Engineer: The surface to cover on this Bacteroidales 3'-5' exonuclease combines a cluster of acidic residues with neighbouring loops and a helix.
The target is: MVELQSKIDKKIVAELPKVSFPGRIFVIYTEAEARKAIDYLNTHVLVGVDTETRPSFRKGAVNKVALLQVSTYDTCFLFRLNHLGLPDFLEEFLQNNVLKIGLSLKDDFAMLRRRNKKDPRMGNWVELQDYVASFGIEEKSLQKIYALLFQEKISKSQRLSNWEADTLTEAQQLYAATDAWACVRIYQYLEELRLSGKYRVIRTEAPEHILED
The starting minibinder, 73 residues long, is: GFFRGMTKEEAKEQLEQIFEQLRRQARRSGLKLFTPRVEELFRKVHAGKATWAEMDELMAALKAILAELIRSQ

Co-folded model of the target and the binder:
């Protein structure tokens, strides 16, 4: 019987050991590379998906999605959209029946549509914020959800970095891959618990009126 | 203001992109940073009905939201 907390305190998360994606990362710049990556990804039943965009308040700057991360449990592809654009075969992957797990996908879909001719929402998607809520988990951030389940913390340090850089730093690559991979790990773990039924969620903040009455 | 020398179409496009980027970061962080006023301003911008003063107000609000996101890292 696994006991899960419904919430986790920010101060507890701060003290947890760090984790980053332990698998293989491939940075994809060309259509030839991207086609091979998509062929590989299409052999899988499920992947984690995330995106990154360079923030800018510079007058007249309009930045499109720069990075699309697609991860299996052990291999992550970082598609550099500022080099590739969003070619038809990549749009078709986003719409196909490979199960795609992401966090806060509504915003990712909005940003992808700035590049897309097609609606990525036509594909097979799971929104992690809704999925974890179905278990009674009340946290919404990827870092807190991951920490609650695995007692490790993923980084937030690169989320506002320059995703349009000519070369992504090792830190940027690890951060981007970790976010996509974390979606897979969370989904697979919770699916195992759901299928077994051998879990319960304990409310971290029990209603005071129930306890006091 | 913030958009001196731009058309309304250009200003709208930039405001929409910044709004979407920051909303994504706030939602992923579980932070409620978008007030009803900011949401109303965005709806007016998206519909092409915002005044220049309303566009400047939205840009200032989005800059404040970015500062809060940085503080919360």
């Amino acid at each position: 019987m696994v006991e899960l907390q419904s919430k986790i305190d920010k101060k507890i998360v701060a003290e947890l050991p760090k984790v980053s994606f332990p698998g293989r990362i491939f940075v994809i710049y060309t259509e030839a590379e991207a086609r091979k990556a998509i062929d590989y990804l299409n052999t899988h039943v499920l992947v984690g998906v995330d995106t990154e965009t360079r923030p800018s308040f510079r007058k007249g700057a309009v930045n499109k999605v720069a990075l699309l991360q697609v991860s299996t449990y052990d291999t992550c592809f970082l598609f550099r959209l500022n080099h590739l654009g969003l070619p038809d075969f990549l749009e078709e992957f986003l719409q196909n029946n490979v199960l795609k797990i992401g966090l806060s996908l509504k915003d990712d879909f909005a940003m992808l549509r700035r590049r897309n001719k097609k609606d990525p929402r036509m594909g097979n998607w799971v929104e992690l914020q809704d999925y974890v809520a179905s278990f009674g988990i009340e946290e919404k951030s990827l870092q807190k959800i991951y920490a609650l389940l695995f007692q490790e913390k993923i980084s937030k340090s690169q989320r506002l970095s320059n995703w349009e850089a000519d070369t992504l730093t090792e830190a940027q690559q690890l951060y981007a891959a970790t976010d996509a991979w974390a979606c897979v790990r969370i989904y697979q773990y919770l699916e195992e618990l759901r299928l077994s039924g051998k879990y319960r969620v304990i409310r971290t903040e029990a209603p005071e009126h129930i306890l006091e009455d | 203001g913030f958009f001196r020398g731009m058309t309304k179409e250009e200003a709208k496009e930039q405001l929409e992109q910044i709004f979407e980027q920051l909303r994504r970061q706030a939602r992923r962080s579980g932070l409620k940073l978008f007030t009803p006023r900011v949401e109303e301003l965005f709806r007016k911008v998206h519909a092409g009905k915002a005044t220049w003063a309303e566009m400047d107000e939205l840009m200032a609000a989005l800059k404040a939201i970015l500062a809060e996101l940085i503080r919360s890292q």

Analyst: Every structure and binding outcome here comes from computation, not measurement.

Engineer: Take Q to I at binder position 21 and R to K at 24. Is this mutant likely to gain or lose affinity?

Analyst: Likely to gain, and both replacements carry forward. In the first helix, I21 keeps target T53 and trades M111 for P55 and N63, while K24 keeps the salt bridges to target D50 and D108. A nonpolar residue may suit position 21, but neither replacement is isolated.

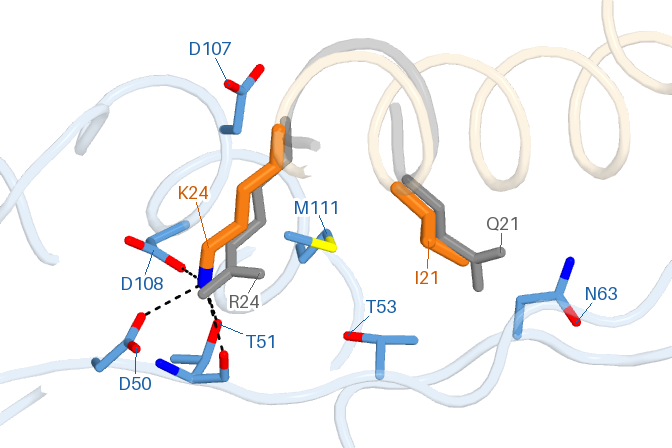
Replacements at 21 and 24, old side chains gray and new orange, with target residues including D50, T53 and D108 in blue. These views use one predicted model apiece and draw its polar contacts as dashes; only those that persist from model to model count as bonds in the text.

Engineer: Do I to V at 21 and L to Y at 33 make a better binder?

Analyst: No, predicted binding is no different, so neither stays. The smaller valine still rests against target T53 and P55, and loop position 33 makes no lasting contact either way.

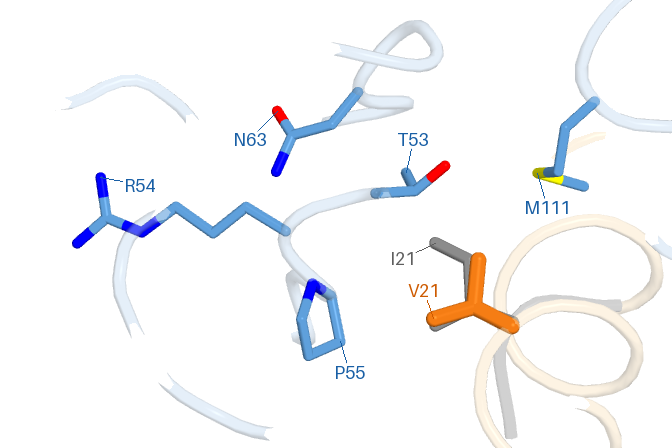
I to V at 21, with target T53, P55 and M111.

Engineer: With Q to D at 17 and I to V at 70, is binding stronger or weaker?

Analyst: Far weaker in the prediction, with no reliable placement of the binder. Q17 hydrogen-bonds to the backbone of target N63 and touches R114, while I70, in the third helix, grazes target L160. Aspartate may destabilize the first helix, but the two effects can't be separated.

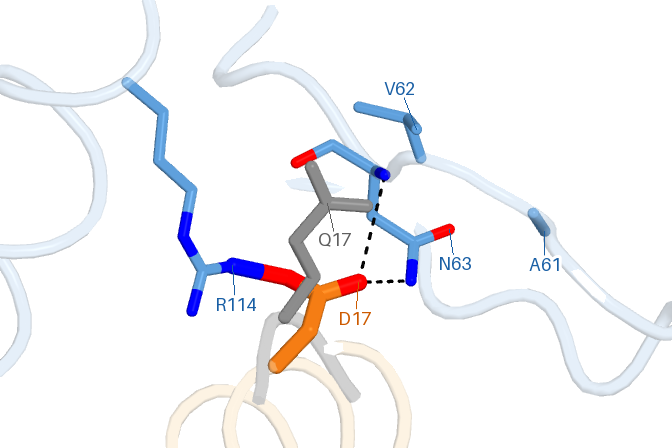
Q to D at 17, with target N63 and R114.

Engineer: Is S to T at 29 likely to harm binding?

Analyst: No, likely neutral, and serine stays. Threonine exchanges a hydrogen bond to target R159 for packing against K156 and R159, apparently an even trade.

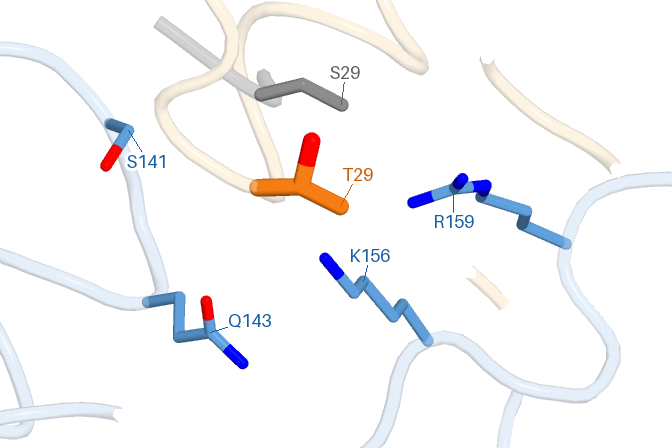
S to T at 29, with target K156 and R159.

Engineer: Would the mutant with Q to G at 17 bind less well than the best design so far?

Analyst: No, it's predicted to bind about as well, and isn't kept. Glycine gives up the hydrogen bond to target N63 and only brushes R114, which suggests the glutamine's contacts are dispensable.

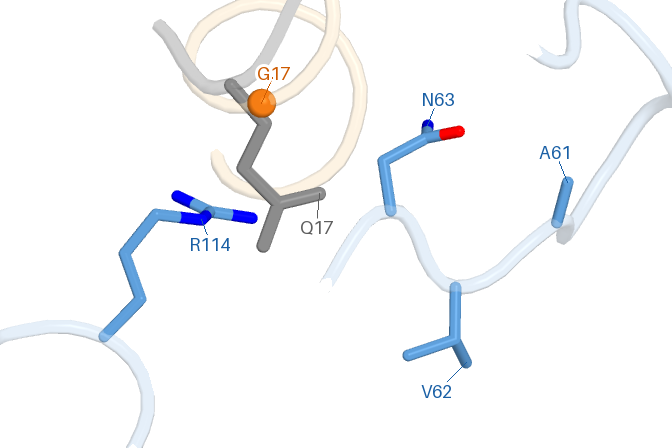
Q to G at 17, with target N63 and R114.

Engineer: With K to F at 32, does the binder still hold on as well?

Analyst: Yes, just as well in the model, and lysine stays. Neither side chain at this loop position settles against the target.

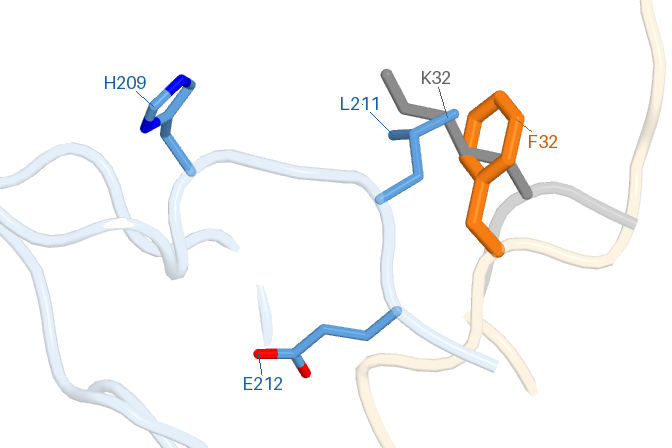
K to F at 32, with target H209, L211 and E212.

Engineer: Is Q to M at 14 likely to raise or lower affinity?

Analyst: Likely neither, so glutamine stays. Its hydrogen bonds to the backbone of target R58 and G60 give way to nonpolar contact with F57 in the same loop, which may compensate.

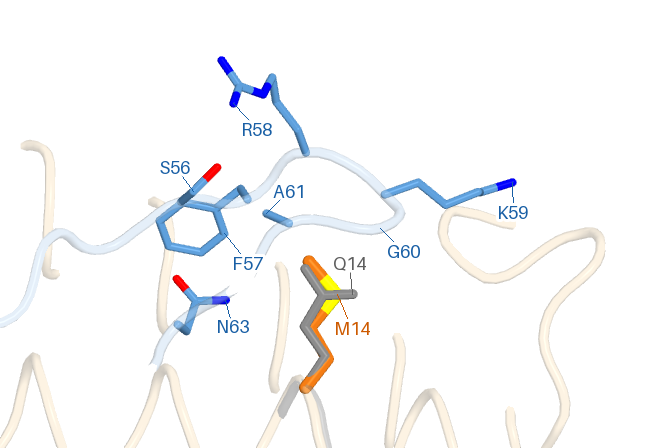
Q to M at 14, with target F57, R58 and G60.

Engineer: Does K to E at 24 make a better binder?

Analyst: No, a far worse one by prediction, with no dependable bound arrangement. K24 pairs with target D50 and D108 and lies against D107. Glutamate would bring negative charge among these acids, so repulsion is the probable cause.

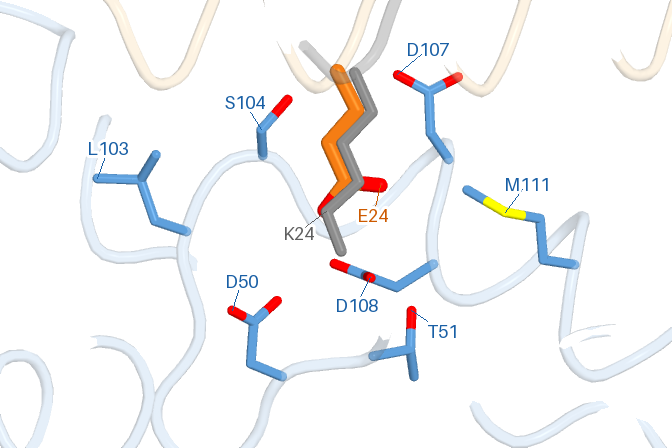
K to E at 24, with target D50, D107 and D108.

Engineer: Stronger or weaker with R to E at 27 and K to Y at 63?

Analyst: Predicted binding is far weaker, and the binder's placement becomes uncertain. R27 forms a salt bridge with target D107, and K63, in the third helix, leans on target F57. Charge reversal could explain the loss, though the bulky tyrosine may contribute.

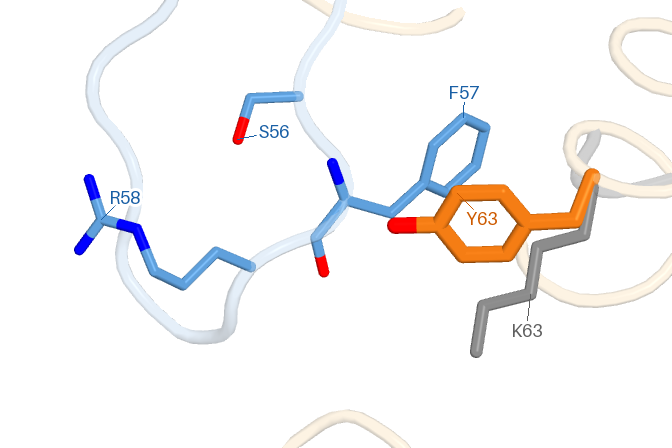
K to Y at 63, laid onto the earlier design's pose, with target S56, F57 and R58.

Engineer: Is Q to L at 14 likely to be harmful?

Analyst: No, likely neutral, and it isn't kept. Leucine loses the hydrogen bonds to target R58 and G60 and only skims that loop. As with methionine, those bonds appear optional.

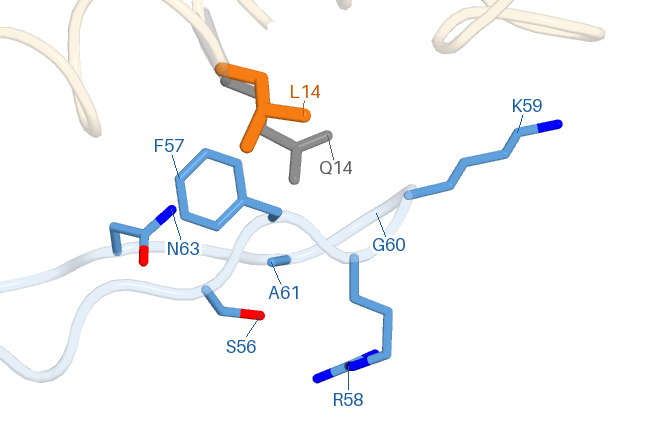
Q to L at 14, with target F57, R58 and G60.

Engineer: Would the mutant with F to W at 2 and L to H at 33 bind less well?

Analyst: No, about as well in the model, and neither loop replacement stays. F2 packs against target K59 and hydrogen-bonds to it through the backbone. Tryptophan hardly reaches K59 and histidine merely grazes target D213, so both sites seem peripheral.

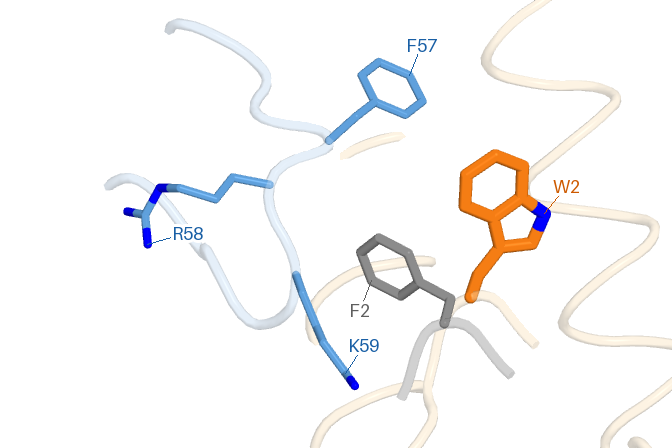
F to W at 2, with target F57, R58 and K59.

Engineer: With Q to A at 17 and R to K at 28, does it hold on as well as before?

Analyst: Yes, and it's predicted to hold on better, becoming the best design so far. A17 keeps touching target R114 but loses the N63 hydrogen bond. K28 retains salt bridges to target D50 and D179, drops the one to E52, and adds packing against L103 and a backbone hydrogen bond with L142. Alanine may steady the helix, or lysine may fit better; credit belongs to the pair.

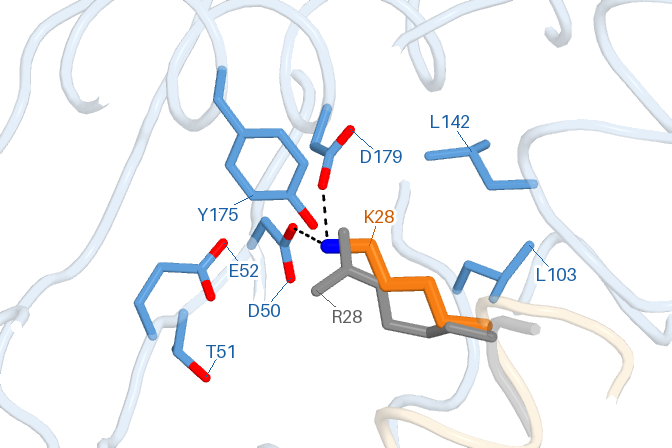
R to K at 28, with target D50, E52, L103, L142 and D179.

Engineer: Is the mutant with R to Q at 4 likely to gain or lose affinity?

Analyst: Likely neither, and arginine stays. This loop residue hydrogen-bonds to target K59 through its own backbone, which glutamine does too.

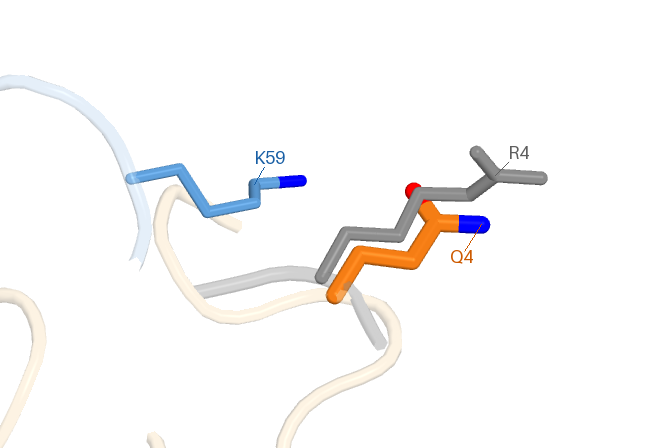
R to Q at 4, with target K59.

Engineer: Do E to K at 20 and R to P at 27 make a better binder?

Analyst: No, the prediction is far worse. Position 20 loses its salt bridge to target R114, and position 27 loses hydrogen bonds to target S104 and Q129, touching S141 instead. Proline probably distorts the first helix, and R114 may repel the lysine. Either could be responsible.

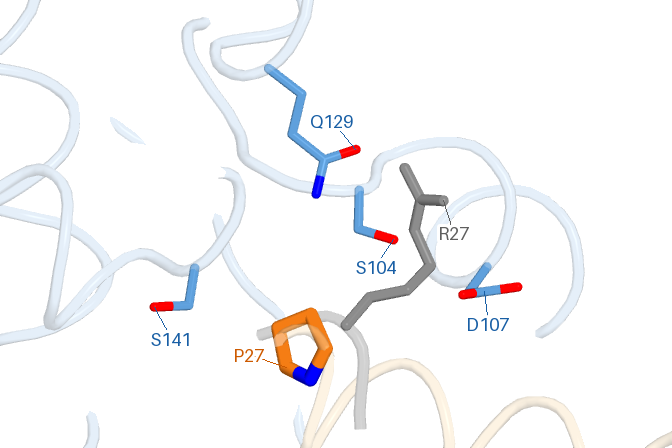
R to P at 27, with target S104, Q129 and S141.

Engineer: Stronger or weaker with I to E at 21 and R to K at 27?

Analyst: Weaker, as modelled. E21 still meets target T53 and P55, but loses M111 and brings a like charge near E52. K27 touches target S104 without arginine's hydrogen bonds. Both changes plausibly cost something.

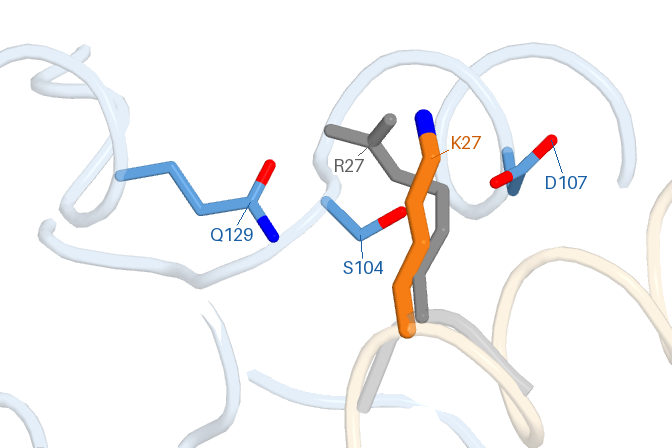
R to K at 27, with target S104, D107 and Q129.

Engineer: Is E to Y at 20 likely to harm binding?

Analyst: No, likely beneficial, and it carries forward. Tyrosine gives up the salt bridge to target R114, keeps A110 and adds M111. Covering this nonpolar patch on the target helix seems worth more than the charge pair.

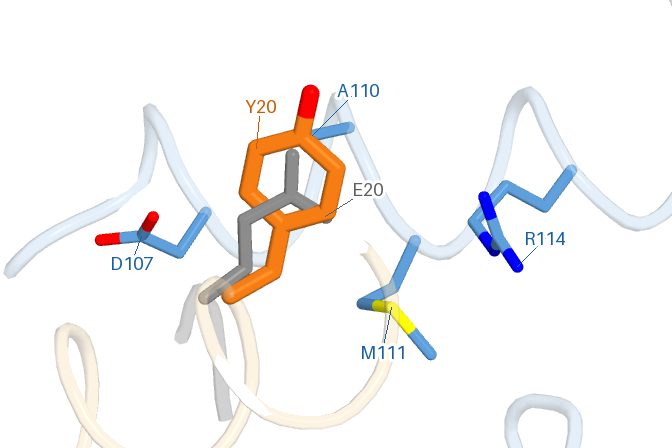
E to Y at 20, with target A110, M111 and R114.

Engineer: Would the mutant with L to Y at 66 bind less well than the best design so far?

Analyst: No, it's expected to bind better, and takes its place. From the third helix, tyrosine keeps target F57 and L160 and also reaches P55. Nearby packing shifts: binder L22 moves from target P55 to L160, and binder L62 leaves F57. The larger ring probably fills the space between these target loops better.

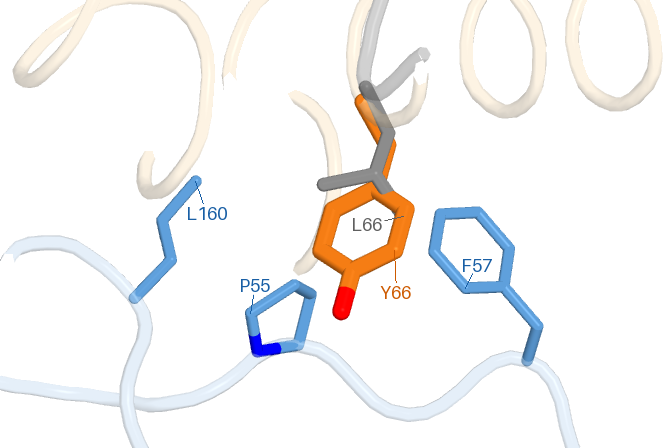
L to Y at 66, with target P55, F57 and L160.

Engineer: With Y to F at 20, does it still hold on as well?

Analyst: Yes, just as well by prediction, so tyrosine stays. Phenylalanine covers the same target A110 and M111, suggesting that the ring matters and the hydroxyl adds little.

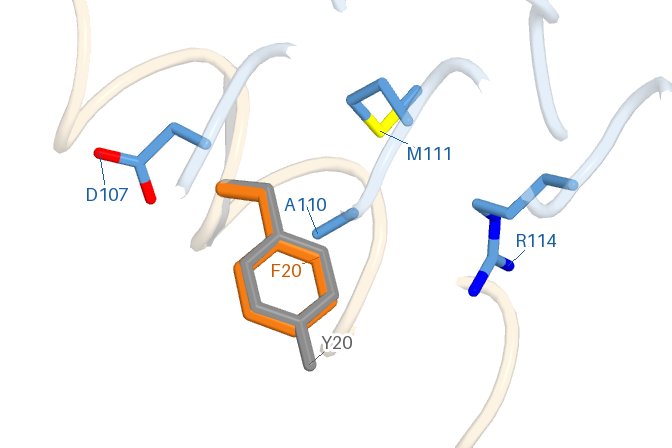
Y to F at 20, with target A110 and M111.

Engineer: Which design is best overall?

Analyst: The one with A17, Y20, I21, K24, K28 and Y66, predicted to bind far better than the start, with a confidently modelled interface.
Its sequence is: GFFRGMTKEEAKEQLEAIFYILRKQARKSGLKLFTPRVEELFRKVHAGKATWAEMDELMAALKAIYAELIRSQ

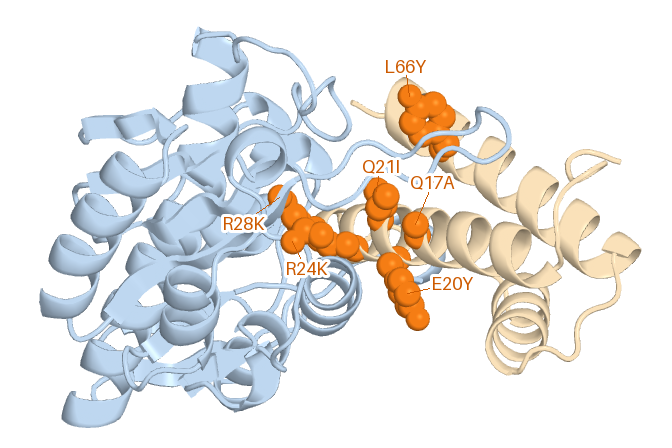
The whole final complex, target pale blue and binder pale orange, with side chains that differ from the start as orange spheres.

Engineer: What does this target want from a binder?

Analyst: The predictions favor positive side chains at binder positions 24 and 28, facing target D50, D108 and D179. Lysine serves at both, though its advantage over arginine is never isolated. They also favor nonpolar coverage: an aromatic ring at 20 over target A110 and M111, isoleucine or valine at 21 against T53 and P55, and tyrosine at 66 across P55, F57 and L160. Position 17 can be small, and 4, 14, 29 and 32 tolerate the replacements tried.

The clearest thing to avoid is an acid at 24. Acids at 17, 21 and 27, lysine at 20 and proline at 27 are suspect, although each appears only alongside another replacement. Arginine is the safest choice at 27, since every mutant lacking it is predicted to bind less well.